Side-chain requirements for a minibinder against the nuclease YajD

The chosen site on YajD, a putative HNH nuclease from Bifidobacterium, posed a problem of mixed chemistry. Aromatic and aliphatic side chains lay among charged residues and exposed backbone groups, so a binder had to cover nonpolar surface while replacing the hydrogen bonds that polar groups would otherwise make with water.

The target sequence was: MPGKPRARCSHPGCTLKAVRDGLCDRHQRQPWQHPSAHTRMRAEYSAEWRRVRCFVLERDHHACRRCGRTGCHIVDHIIPIGAGGAFLDPNNCQTLCEQCNDWKNADDRRRYPKIFH

The starting design, a 74-residue minibinder, was: SSLFFDLGNVSYEDFMEAVKEVAKEYGVSEEEVAESFLKMFGLTKKELKKAIEDLGLTKYQMLQFLSLVAKDLQ

In silico complex, binder last:
């Protein structure tokens, strides 16, 4: 029998496998959480986000991933940025309608109380 | 109004309000919060309204980034 996978992601409540630094791909630390990396990457963030946002909307056909409503323009982070979610990873992004985004924002505050002080 | 929805979600006015809210909440300067955010995203004050509106962040996402900046200023 193959052996058990290595350590699981150390992020609270996560069950995914760790892939680097004790964290899964979704919970890898972002450049802005490391001041020196944050300083080096500032000029690229606006352009890269616009590219990721456009890619995600097209991937999802502008349809809400939660309820299926079409004509959506919001790209939400599945794991919120304030909780360490990957800012520029399309796998951490989903298209939502406004109503589902409001629900998700409230759910984020319950699941990740430290996003804001 | 539909064109602005296609480009993103936060208006320049929403950005200015978010800066005020975060600065008040964290007890830090509005100017320092705004300037640190611009540096984070590689933006300048030139054509700032267009730059913010083209960014495509929701107000919720904007508040998260402004809060990260404000924590560093404390």

All structures and effects described here were computed, and none was confirmed by experiment. In each round, mutations were made in the running best and judged against it. Mutated positions belong to the binder, and the partners they touch belong to the target.

Round 1. L7D/L57F changed two loop residues: L7 had no stable contact, and L57 lay against the target's W49. I would call the pair a winner for predicted binding, and it became the running best. F57 reached both W49 and F87, D7 met H73, and the binder's T58 gained contact with I74. The larger ring plausibly covered more aromatic surface, although neither mutation was tested alone.

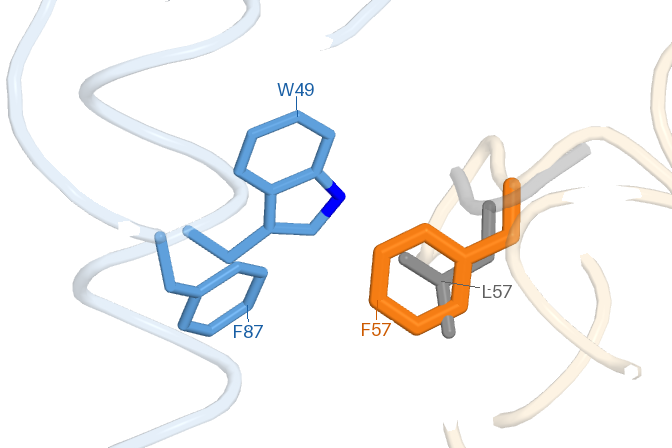
L57F beside target W49 and F87, with the old side chain gray, the new one orange and target residues blue. Here and below, any dashes link polar atoms that lie close in one sampled model; the text counts only contacts that most of the models share.

Round 2. K39G/Y60N altered K39, which grazed the target's T39 and R40, and Y60, which rested on N105, D108 and F116 and hydrogen-bonded to D108. Under this variant, the modelled interaction was strongly disfavoured. G39 only brushed H38, while N60 engaged N105 alone, and the binder's Y26 and L63 lost their hold on F116. Removal of the tyrosine seemed the likelier cause.

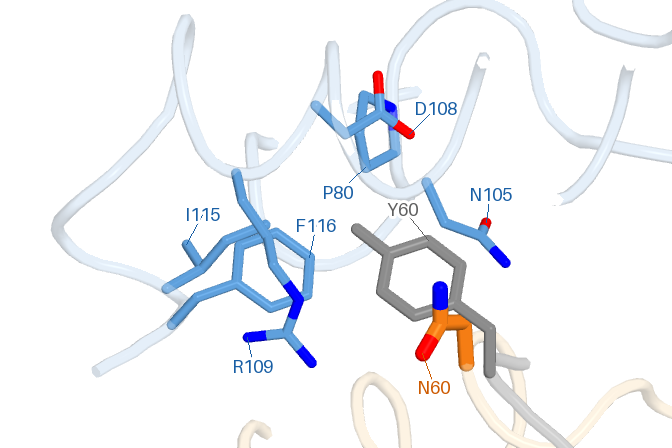
Y60N among target N105, D108 and F116.

Round 3. Y60N was then made by itself, removing the same ring from N105, D108 and F116. The predicted outcome was a large loss of affinity. N60 hydrogen-bonded to N105 and touched F116, but no longer reached D108. This mutation was therefore sufficient for the damage, probably because a short amide could not reproduce tyrosine's broad face and distant hydroxyl.

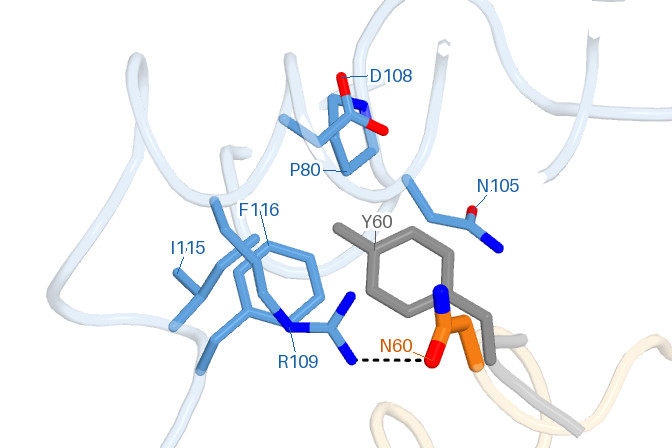
Y60N alone, with target N105, D108, R109 and F116.

Round 4. E25Y/Q61T/Q64V/L68F changed the unengaged E25 and three residues of helix 4. Q61 had hydrogen-bonded to H77 and the V75 backbone, Q64 to the backbone of I81 and G82, and L68 had leaned on W32. The net result was much poorer predicted binding, with no reliable placement of the binder. Shortening both glutamines may have stranded their polar partners, but blame could not be apportioned.

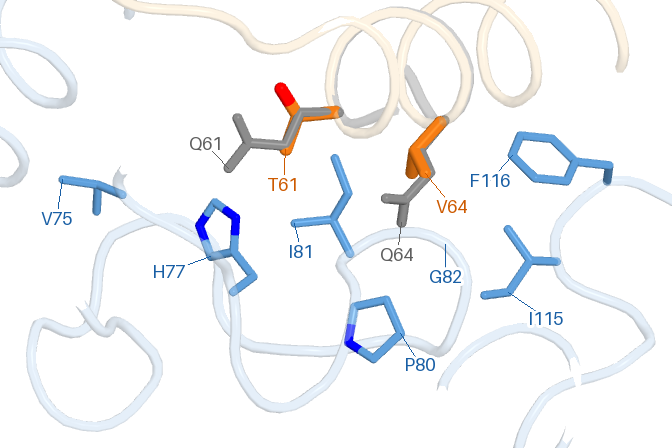
Q61T and Q64V laid onto the earlier pose, near target V75, H77, I81 and G82.

Round 5. K50D reversed a charge in helix 3, at a position with no lasting target contact. I would count it a loser for predicted binding. D50 was equally detached, yet the binder's G56 lost its backbone hydrogen bond to R53. Direct contacts did not explain the result; aspartate's low helix propensity may have unsettled the nearby loop.

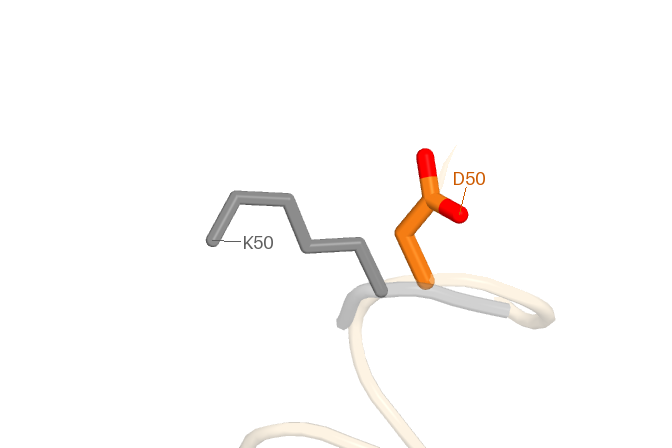
K50D, with no target residue close enough to be drawn.

Round 6. Y26L replaced a helix 1 tyrosine that hydrogen-bonded to the backbone of F116. With this variant, the computed interaction was disfavoured. L26 settled against H117 and the binder's D72 bonded to H38, but its L63, Q64 and K71 lost contacts with I115 or F116. The hydroxyl had apparently helped to hold the target's C-terminal tail against the binder.

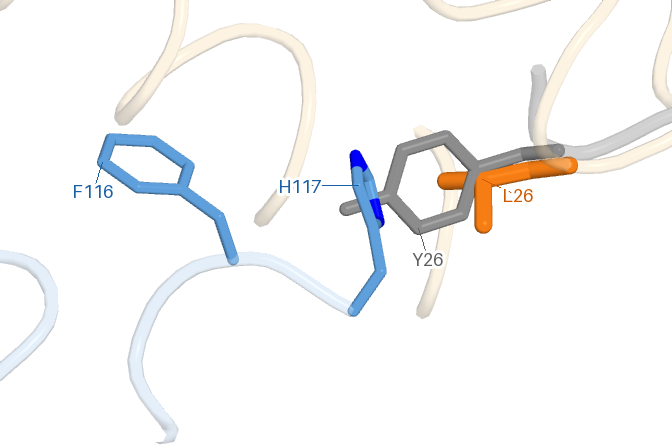
Y26L beside target F116 and H117.

Round 7. F57Y added a hydroxyl to the ring that lay on W49 and F87. The prediction was a large loss of affinity, and the complex had no dependable arrangement. The likely explanation was that this nonpolar patch offered the hydroxyl either too little room or no partner to repay its removal from water.

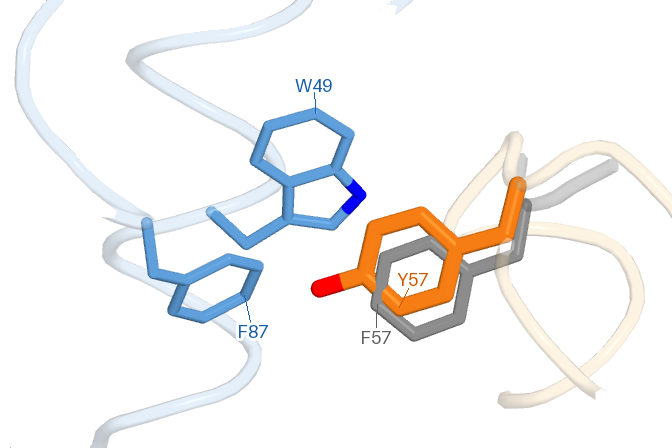
F57Y laid onto the earlier pose, with target W49 and F87.

Round 8. M40Y/L55T changed M40, which skimmed the target's W32, T39, R42 and Y45, and L55, which rested on S46 and hydrogen-bonded through its backbone to W49. On balance, predicted binding was far poorer, and no trustworthy complex emerged. A rigid ring may have crowded the interface, or β-branched threonine may have distorted the end of helix 3.

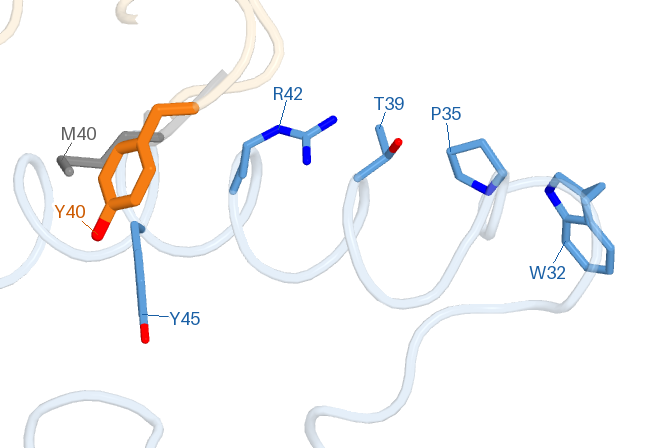
M40Y among target W32, T39, R42 and Y45.

Round 9. Q64I replaced the glutamine that bonded to the backbone of I81 and G82 while lying against I81, I115 and F116. I would judge it a loser for modelled binding. I64 kept the nonpolar contacts but could not make the hydrogen bonds, and a new bond from the binder's N9 to the H73 backbone did not compensate. Despite its greasy surroundings, the position appeared to need a polar tip.

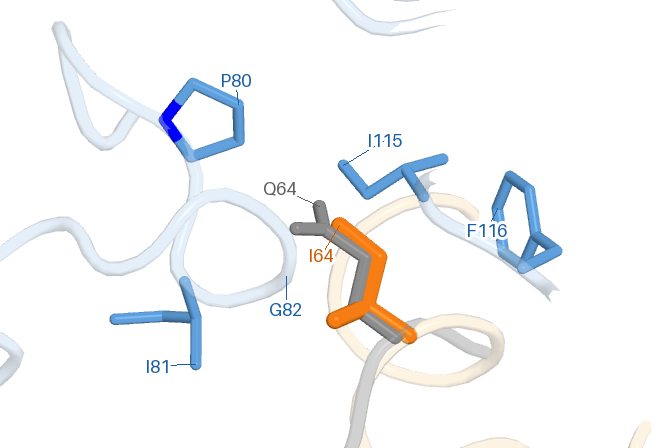
Q64I beside target I81, G82, I115 and F116.

Round 10. In D6N/E25L/L68A/K71Y, D6 had only grazed E98, E25 had been free, L68 had touched W32, and K71 had met H117 and bonded to the I115 backbone. Under this variant, the predicted interaction was heavily disfavoured. N6 still grazed E98, L25 found H117 and A68 stayed on W32, but Y71 disengaged. The binder's Y26, L63 and Q64 also lost contacts with the tail, suggesting that a looser grip there contributed.

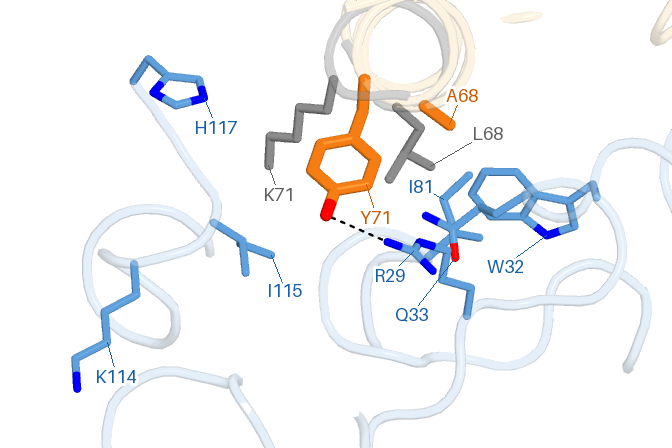
K71Y and L68A near target W32, I115 and H117.

Round 11. F41L/L68P changed F41, which lay on Y45 and F87 and made a backbone hydrogen bond to S46, together with L68, the neighbour of W32. The computed outcome was a severe loss of affinity, without a credible binding geometry. Proline probably disrupted helix 4, although the smaller side chain at position 41 could also have contributed.

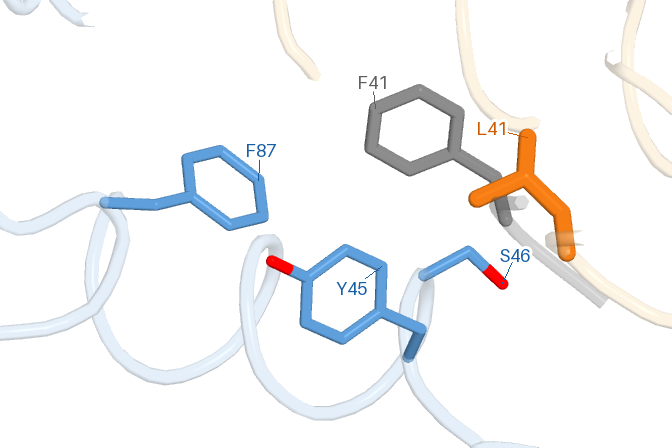
F41L laid onto the earlier pose, with target Y45, S46 and F87.

Round 12. F65I exchanged a helix 4 ring that touched W32, I81 and F87 for a smaller, branched side chain. The upshot was improved predicted binding, and the variant became the running best. I65 lay against I81 alone, while the binder's M40 gained contact with P31. Since position 65 itself lost partners, the benefit may have come from letting neighbouring residues seat more closely.

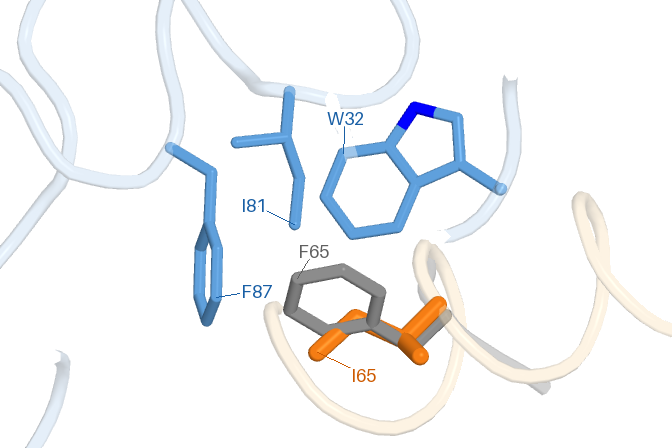
F65I among target W32, I81 and F87.

Round 13. Y60R/Q61V/L63P/D72E fell entirely in helix 4. Y60 had covered N105, D108 and F116, Q61 had bonded to V75 and H77, L63 had touched F116, and D72 had brushed P35 and S36. I would call the combination a heavy loser for predicted binding, and its position on the target was uncertain. The lost ring, the lost amide and the proline within a helix were each plausible causes.

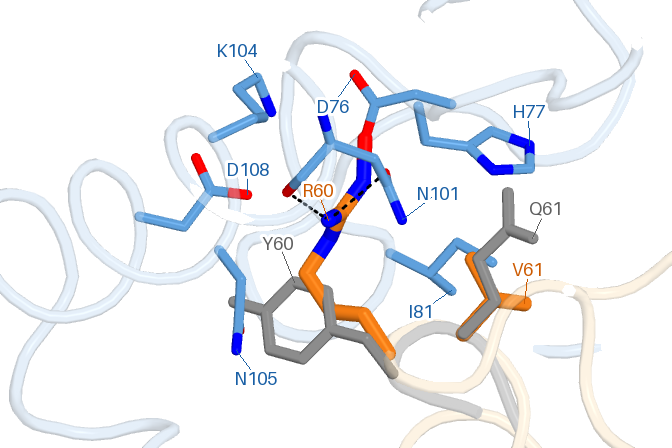
Y60R and Q61V near target H77, N105 and D108.

Round 14. D7L/L63Y altered D7, in slight contact with H73 and I74, and L63, which sat on F116. In this variant, the modelled interaction was disfavoured. L7 still skimmed H73, but Y63 had no stable partner, and the binder's Y26, Q64 and K71 lost contacts along the tail. Tyrosine may have fitted less well there than leucine, though the loss of aspartate could not be discounted.

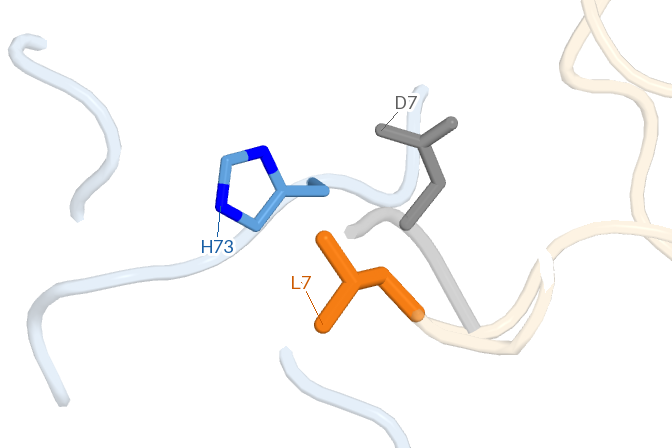
D7L beside target H73, with the old binder laid onto the new pose.

Round 15. E25D/M40R changed E25, which just reached F116, and M40, which rested on P31 and W32. The expected outcome was a large loss of affinity. D25 made no stable contact, and the binder's R40 merely brushed P31, W32 and Y45, while its Q64 and K71 lost contacts with the tail. Arginine was probably ill suited to a nonpolar patch close to target arginines, but its effect was not isolated.

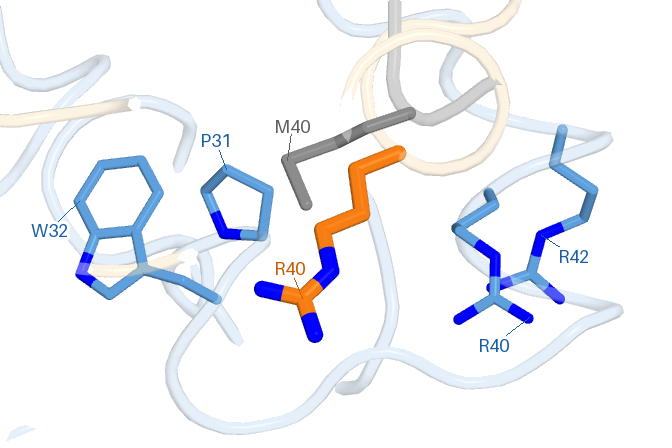
M40R near target P31, W32, R40 and R42.

Round 16. In N9E/A18L/K39G/F57M, N9 had lightly touched R53 and H73, A18 had lacked a partner, K39 had grazed R42, and F57 had lain on W49 and F87. Taken together, the mutations improved predicted binding and gave the new running best. E9 formed a salt bridge with R53 and leaned on H73, M57 kept both aromatic partners, and the binder's F4 and L55 gained R109 and W49, respectively. L18 remained detached, and G39 only skimmed the target. Charge pairing was an attractive explanation, but no single mutation could be credited.

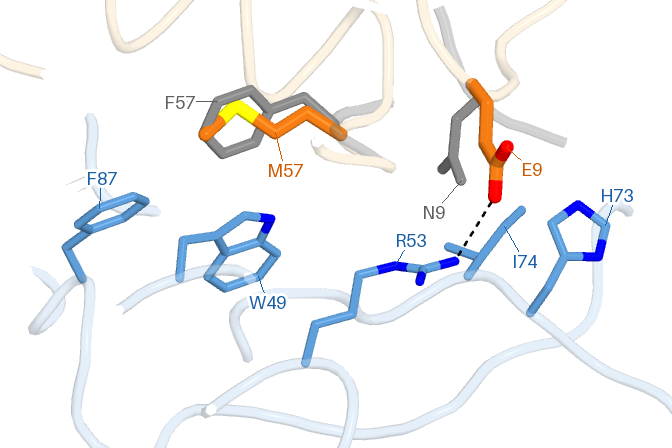
F57M and N9E with target W49, R53, H73 and F87.

Round 17. D7L/M57F/Y60N/L63Y changed D7, by then hydrogen-bonded to N101 and N105, and M57, on W49 and F87, along with Y60, bonded to D108, and L63, on F116. I would rate the set a loser for predicted binding. F57 and Y63 kept those partners, but L7 lay against the acidic E98 and D102, and N60 bonded to N105 and R109 while losing D108. The result agreed with the earlier cost of Y60N, perhaps compounded by removing the bonds of D7.

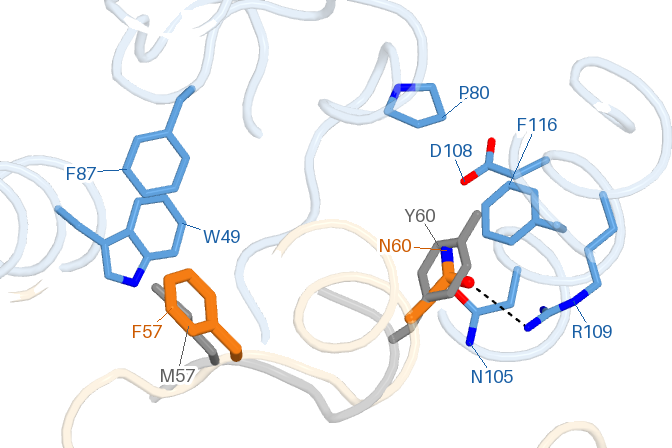
Y60N and M57F with target W49, F87, N105, D108 and R109.

Round 18. Q64Y put an aromatic ring in place of the amide that bonded to the backbone of I81 and G82, next to I115 and F116. Under this variant, the computed interaction was sharply disfavoured, and the binder found no convincing seat. Tyrosine was probably too bulky and rigid to reach those backbone groups as glutamine had.

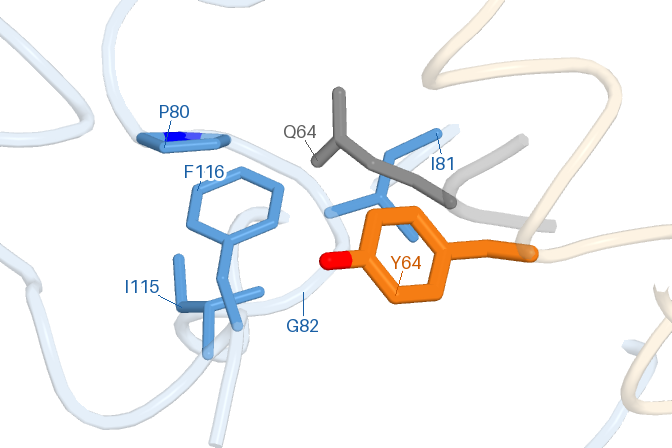
Q64Y beside target I81, G82, I115 and F116.

Round 19. In F4M/E9Q/F41M/V69I, F4 had touched R109 and F116, E9 had paired with R53, F41 had lain on Y45, S46 and F87, and V69 had grazed W32. The predicted outcome was essentially no change in affinity, so the running best stood. M4 met N105, A106 and R109, Q9 bonded to the H73 backbone, M41 kept Y45 and the backbone bonds to S46, and I69 disengaged. Gains and losses may have cancelled, but the salt bridge was not indispensable in this combination.

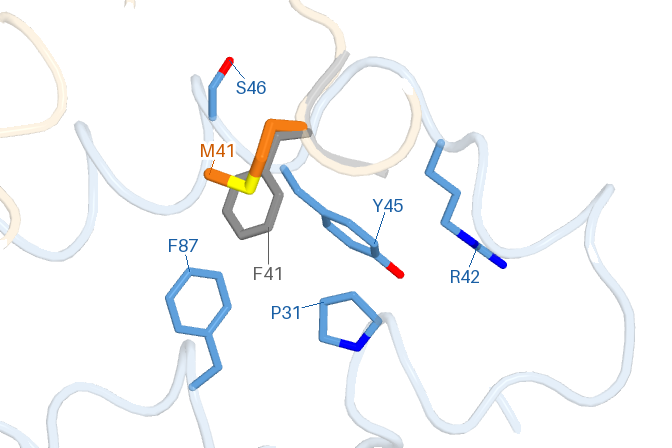
F41M near target Y45, S46 and F87.

The best design overall came from round 16 and carried L7D/N9E/A18L/K39G/L57M/F65I. Its interface was modelled with confidence, with I65 now touching W32, I81 and F87, and its predicted binding was far better than that of the starting design.

The final sequence was: SSLFFDDGEVSYEDFMELVKEVAKEYGVSEEEVAESFLGMFGLTKKELKKAIEDLGMTKYQMLQILSLVAKDLQ

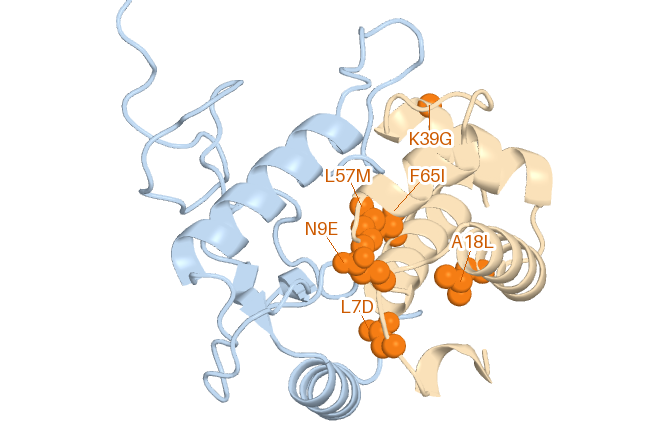
The final complex, with the target pale blue, the binder pale orange and side chains that differ from the start as orange spheres.

The predictions favoured an interface built on binder helix 4. Tyrosine at position 60 spanned the target's N105, D108 and F116, and glutamine at 64 bonded to the backbone of I81 and G82. Glutamine at 61, never changed alone, served V75 and H77. Tyrosine at 26, accompanied by the binder's L63 and K71, held the target's tail.

The target's nonpolar patches suited moderately sized hydrophobic residues: methionine or phenylalanine at binder position 57 against W49 and F87, and at 41 against Y45, with isoleucine at 65 against I81. The binder's M40 and L68 covered W32. At the rim, aspartate at 7 and glutamate at 9 found polar partners, although their individual value remained unresolved.

The predictions argued against asparagine at binder position 60, isoleucine or tyrosine at 64, leucine at 26, tyrosine at 57 and aspartate at 50. With less certainty, because other mutations accompanied them, they also discouraged arginine or tyrosine at 40, tyrosine at 63 and proline within helix 4.